# Mutating a minibinder against a PadR domain

The binder covers two patches on the N-terminal domain-containing protein of the PadR transcription regulator family from Actinomycetes. One mixes aromatic and polar helical surface with arginines; the other is a largely hydrophobic helix face.

Target: MRMAIIDVLHRARTAGEPINGYQVIQEIAELSNGEWRPSPGSVYPTIQQLQDEGLVEADDERGRRTVRLTDAGVEWVEANTDELASVWAPFVRAERPAADQPSGQADIKSEIGQVVSAVWQLATQGSEAQKKAALDVLVDTRRRLYGILADGRDAER

Starting binder: GIREELERILEELEERIDEIMEEYQREQEYLEDRIDDFMYDMAYEGSSPEAMDEADRRFEEIQDIIFDYFMAQLMSEFAAYQFVEFLLELL

Folding the sequences together gives this model.
Amino acid sequence: MRMAIIDVLHRARTAGEPINGYQVIQEIAELSNGEWRPSPGSVYPTIQQLQDEGLVEADDERGRRTVRLTDAGVEWVEANTDELASVWAPFVRAERPAADQPSGQADIKSEIGQVVSAVWQLATQGSEAQKKAALDVLVDTRRRLYGILADGRDAER
Amino acid sequence: GIREELERILEELEERIDEIMEEYQREQEYLEDRIDDFMYDMAYEGSSPEAMDEADRRFEEIQDIIFDYFMAQLMSEFAAYQFVEFLLELL
Repeated sequence: MRMAIIDVLHRARTAGEPINGYQVIQEIAELSNGEWRPSPGSVYPTIQQLQDEGLVEADDERGRRTVRLTDAGVEWVEANTDELASVWAPFVRAERPAADQPSGQADIKSEIGQVVSAVWQLATQGSEAQKKAALDVLVDTRRRLYGILADGRDAER
Repeated sequence: GIREELERILEELEERIDEIMEEYQREQEYLEDRIDDFMYDMAYEGSSPEAMDEADRRFEEIQDIIFDYFMAQLMSEFAAYQFVEFLLELL
């Protein structure tokens, strides 16, 4: 868990995007392809431990509390690159479309919201090439989803 | 004509759908900040992991309610959009 949190904070620092503790949980879930959503009861105390160790610091910007690596945290990352690269190894598998991620009710609704937002943006603001690619994805997704519904209906006798 | 009026209605529907999407995103960002603030304070005060996980489950229920609210609005607008497109194909 410590290494996953540090890796997420390093990715956020590299992207220049401030991140809070709840977003750290969401990123771990995304990087693990939905197979690992660590609990807040584990993540937040671990962040506090990392703060106490001087690797992480909190920043309160306009009422938002973000967390980031300190200079010592960045030095630790640079000294432990191979170990961090392996933190996600248990979750690496054959490449999949995003729609094939493991499901739970909360995961499904969150995923639906993000997919719908992306699709709408592509449909209204995308290039013609982007619209064509999105349509192909949607047609395939619709076909697969109705296949799942048909199998479940037959199994619920 | 009728075609121009239907095309105007499509544009209005697209604007409403955009507004619903933007509002959903704003509500999600607001809720995430509220959850973080709550969880950070719980951990700082020494709350048990079990209490924090219970709070997490309650926040998931709230996220479900917000999702259902916005999805219902979006489905209504998508249905209207599809109907107007159908009418345009008849012309």

The first patch surrounds target Y22 and Y44, and the second runs from K109 to W120. All structures and outcomes here are computational predictions, not measurements. Each mutant is built from and compared with the incumbent, the best design so far; mutations always refer to the binder.

## D33E/D64N

This pair is predicted to be tolerated, leaving the incumbent in place. On binder helix 1, D33 hydrogen-bonds to target N20 and forms a salt bridge with R64, whereas the longer glutamate only rests against R64. Those bonds appear dispensable. On helix 2, position 64 grazes target K109 with either side chain.

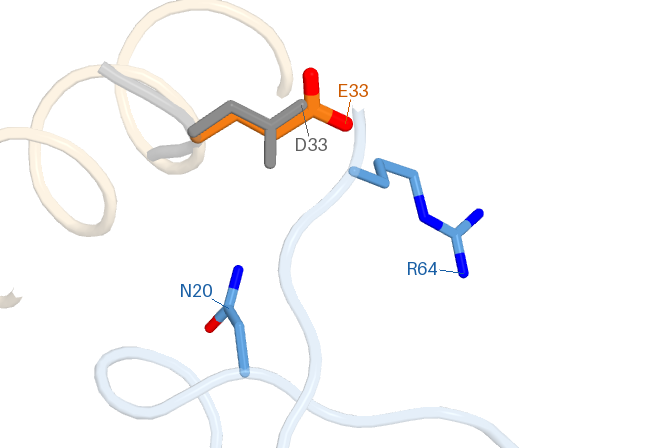
D33E beside target N20 and R64, with the old side chain gray, the new one orange and target residues blue. In every panel, a dashed line is a polar contact in that particular model; the discussion ignores those that don't recur across predictions.

## D33Q/D36F

The mutant is predicted to bind far worse and is discarded. No reliable pose emerges, so its contacts are unknown. Binder D36 had hydrogen-bonded to target Y44 and the G21 backbone, which phenylalanine's side chain cannot do, though D33Q may share the blame.

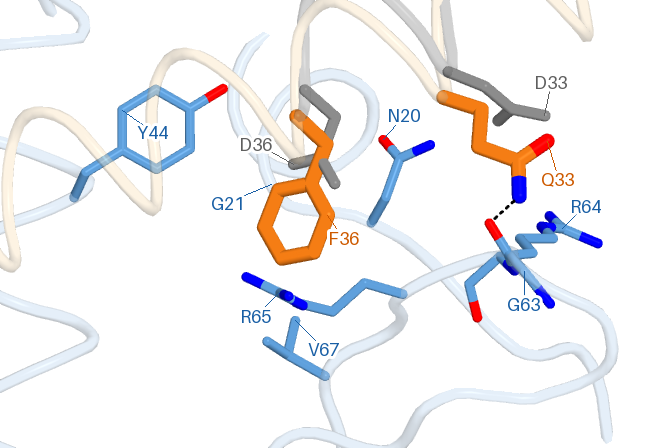
D33Q/D36F with target N20, G21, Y44, R64 and R65.

## D36N/D56G

The modelled interaction holds steady, and the incumbent stays. Asparagine, similar in shape to aspartate, preserves position 36's hydrogen bonds and adds one to the target R65 backbone, suggesting that charge is optional here. On helix 2, glycine gives up D56's salt bridge to target R37 and its packing on P40, with no net penalty.

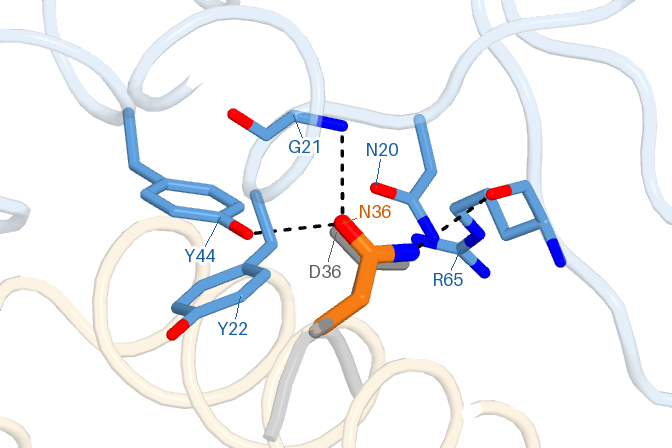
D36N among target N20, G21, Y22, Y44 and R65.

## I17F/M71I

These mutations are predicted to be tolerated and are not kept. Phenylalanine lies against target W120 as isoleucine did. Binder position 71 remains peripheral, brushing target I112, while binder F78 loses touch with V116.

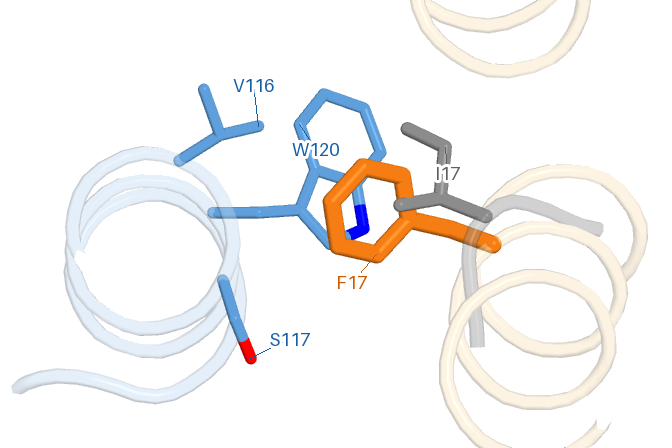
I17F near target V116, S117 and W120.

## M21F

Predicted binding is essentially unchanged, so methionine stays. Both side chains cover target V116, S117 and W120; this surface seems to accept a flexible chain or a ring equally well.

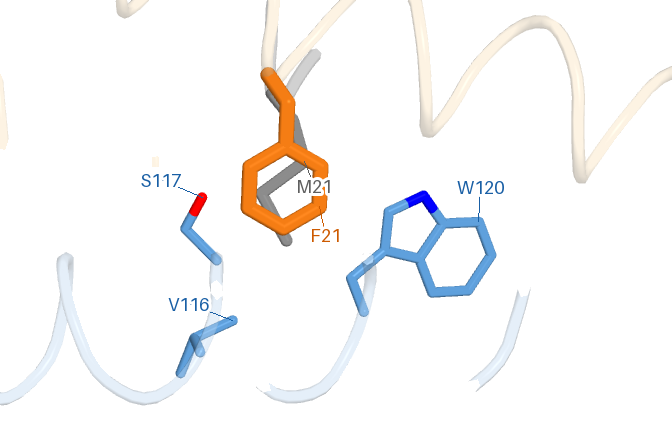
M21F facing target V116, S117 and W120.

## Y40W/Y81H

The pair is predicted to be advantageous and becomes the incumbent. Binder Y40, on helix 1, packed against target Y44 and R65; the larger tryptophan also reaches I47 and Q48. Elsewhere, binder E32 gains a hydrogen bond to target Q23, and binder D36 one to the Y22 backbone. H81 only skims target W120, making tryptophan's wider coverage the likelier cause, though neither mutation is tested alone.

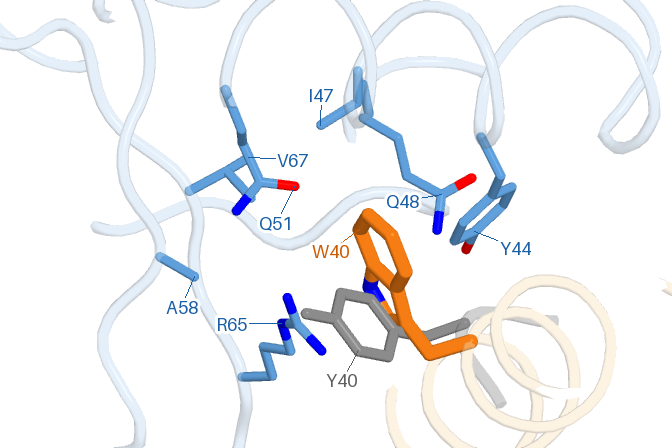
Y40W with target Y44, I47, Q48 and R65.

## D33Y/F78L

The modelled interaction is about as strong as before, and the incumbent stands. Tyrosine replaces D33's polar bonds with packing on the same target residues, N20 and R64. On helix 2, leucine retains F78's contact with target W120 but not V116, so a smaller hydrophobe may suffice.

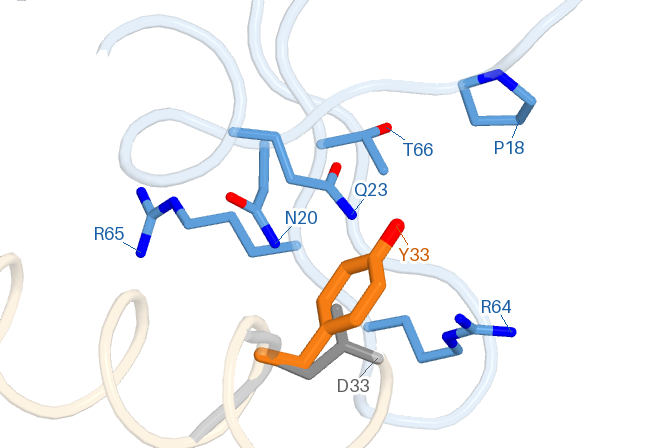
D33Y beside target N20 and R64.

## D64E/F78K

This combination is predicted to be damaging and is dropped. Glutamate ends D64's proximity to the like-charged target D107. Lysine, however, leaves W120 and scarcely meets V116, and the pose shifts, bringing binder F83 onto W120. A charge probably suits this hydrophobic face poorly, although the mutations are not separated.

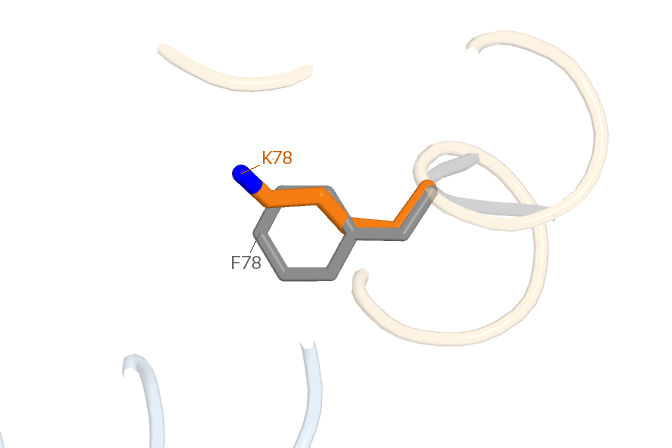
F78K with the old binder superimposed on the new pose and no target residue near enough to draw.

## D36S/F78V

The modelled interaction gets much weaker, so the incumbent remains. Serine keeps hydrogen bonds to target G21 and Y44 but misses the Y22 backbone, while valine makes no lasting target contact. Binder E32 and W40 also lose packing on target Y22 and Q48, respectively, despite new contacts elsewhere. Shortening side chains at both patches may compound the cost.

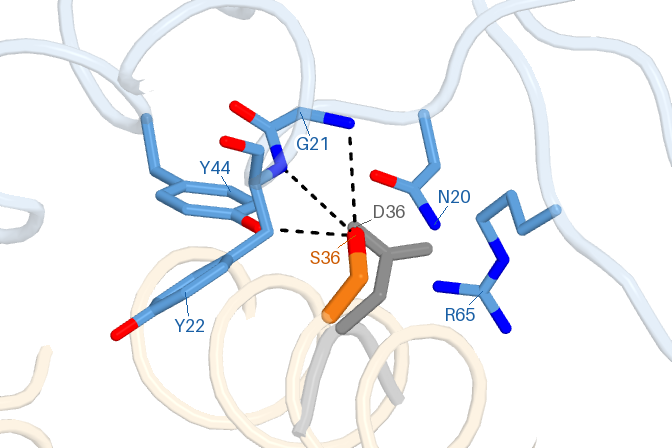
D36S among target N20, G21, Y22, Y44 and R65.

## M52F

This mutant is predicted to bind better and takes over as incumbent. On helix 2, methionine touched target G41 and Y44; phenylalanine covers P40 and G41. A flat ring plausibly fits well over proline and the backbone that glycine leaves exposed. The gain comes even though binder P49 and D53 lose their contacts with G41.

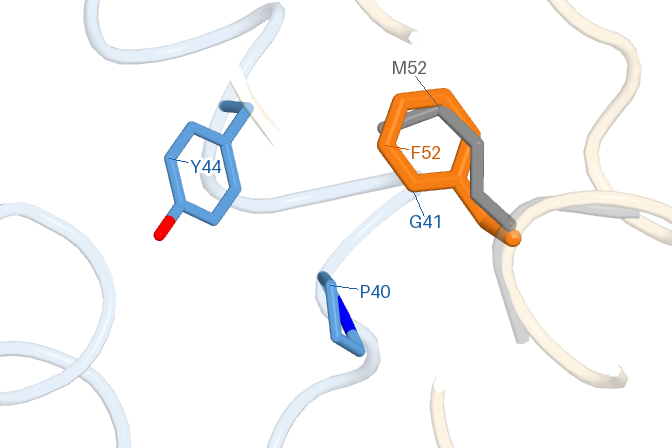
M52F with target P40, G41 and Y44.

## D33Y/W40S

The pair is predicted to bind worse and is set aside. Y33 rests only on target R64, without D33's polar bonds. Serine at binder position 40 keeps contact with target R65 but abandons Y44, I47 and Q48. Since D33Y was tolerated in an earlier pairing, removing the large ring is the more likely cause.

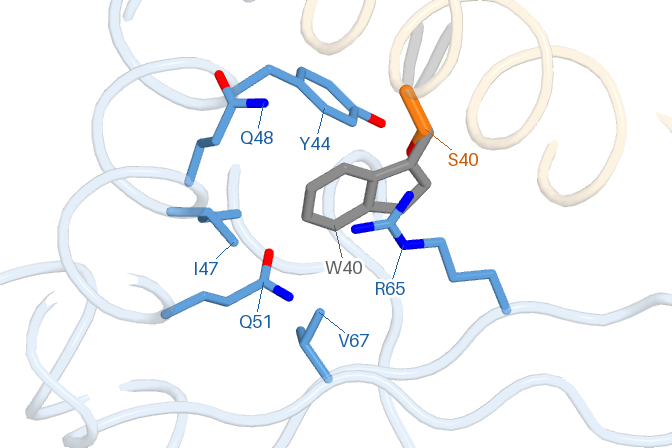
W40S with target Y44, I47, Q48 and R65.

## M39A

Alanine here is predicted to be damaging, and methionine is retained. From helix 1, M39 spans target P40 and Y44, whereas alanine reaches only Y44. The hydrogen bond from binder E32 to target Q23 also disappears. Methionine's length probably fills space that a methyl group leaves empty.

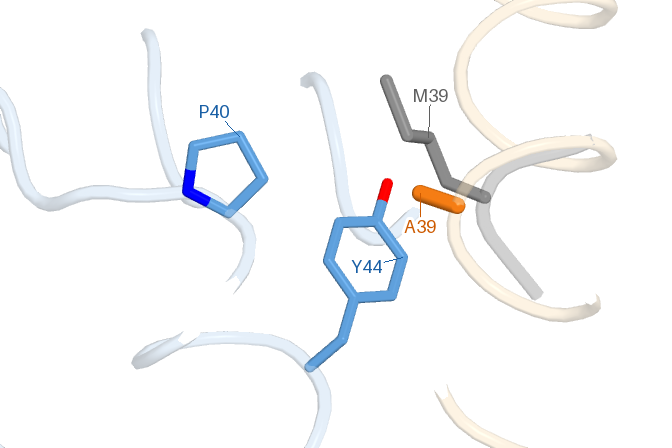
M39A beside target P40 and Y44.

## E14K

This charge reversal is predicted to be tolerated but is not adopted. On helix 1, glutamate grazes target W120, while lysine packs against it. The closer contact brings no evident benefit, suggesting little preference between the charges.

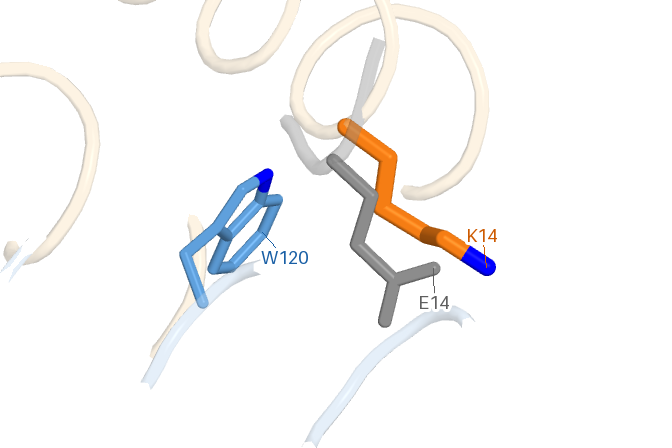
E14K next to target W120.

## D36F/F67Q

Predicted binding is far worse, and the incumbent holds. F36 contacts target N20, G21, Y44, R65 and V67 but forfeits all of aspartate's hydrogen bonds, and binder W40 comes away from Y44. On helix 2, glutamine trades F67's packing on target K109 and I112 for a hydrogen bond to the K109 backbone. Both D36F mutants fare very poorly, suggesting that bulk cannot replace polar bonding here, though each carries another mutation.

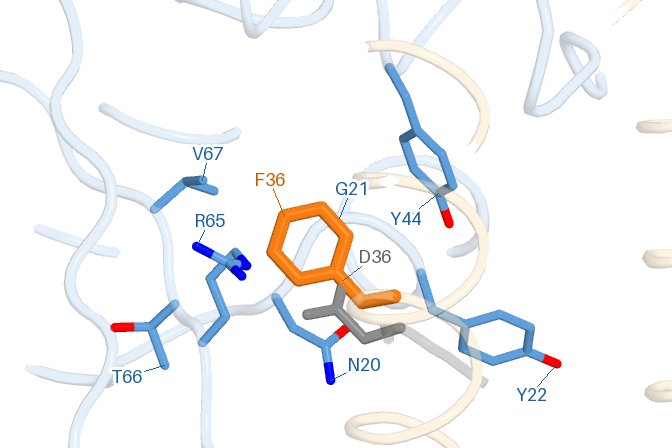
D36F among target N20, G21, Y22, Y44, R65 and V67.

## A43L/H81Y

The modelled interaction gets stronger, making this the incumbent. On helix 1, alanine hardly reached target Y44 and Q48; leucine packs against Y44 and P45, although binder W40 loses Q48. Position 81 returns to tyrosine, with no stable target contact before or after. Leucine's added hydrophobic coverage is therefore the probable source of the gain.

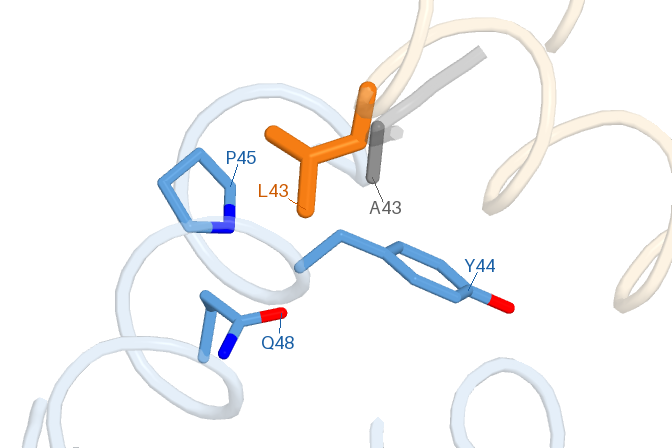
A43L with target Y44, P45 and Q48.

## I35V/M39A

This mutant is predicted to bind worse and is not carried forward. Valine on helix 1 still meets target Y22, as isoleucine did, but A39 again loses target P40. Binder Q63 also loses its hydrogen bond to Y22. M39A was damaging alone and could account for the result.

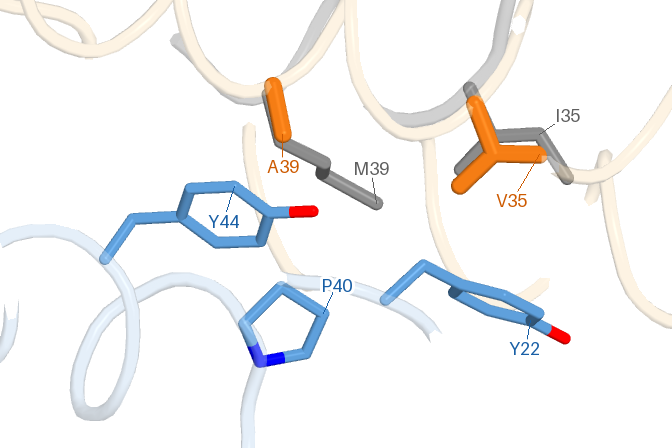
I35V/M39A with target Y22, P40 and Y44.

## What this target wants from a binder

The best design carries Y40W, A43L and M52F. It has a confidently modelled interface and is predicted to bind far better than the start.

Final binder: GIREELERILEELEERIDEIMEEYQREQEYLEDRIDDFMWDMLYEGSSPEAFDEADRRFEEIQDIIFDYFMAQLMSEFAAYQFVEFLLELL

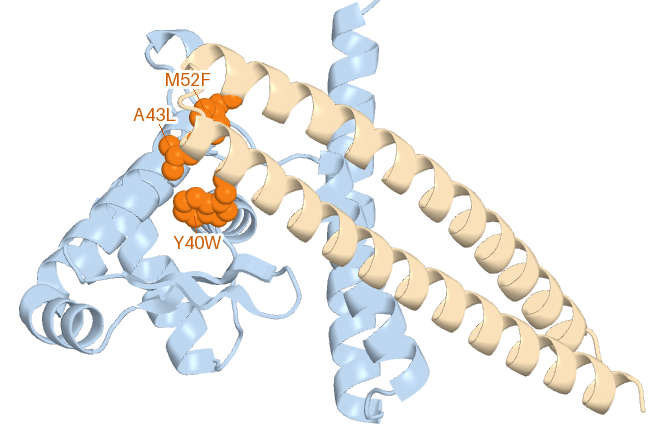
The final complex, with the target pale blue, the binder pale orange and side chains that differ from the start as orange spheres.

The predictions favor substantial hydrophobic side chains around target P40, G41, Y44, P45 and I47: binder M39, W40, L43 and F52. Beside them, position 36 appears to need a compact hydrogen-bonding group, aspartate or asparagine, facing target Y44 and the backbone around G21.

On the second patch, the models favor keeping hydrophobic cover over target I112, V116 and W120, supplied by binder I17, M21, F67 and F78, with leucine also tolerated at 78. Binder positions 14, 33 and 56 appear more permissive.

The predictions argue against trimming 39 or 40 and, on evidence from paired mutations, against phenylalanine at 36 and lysine or valine at 78.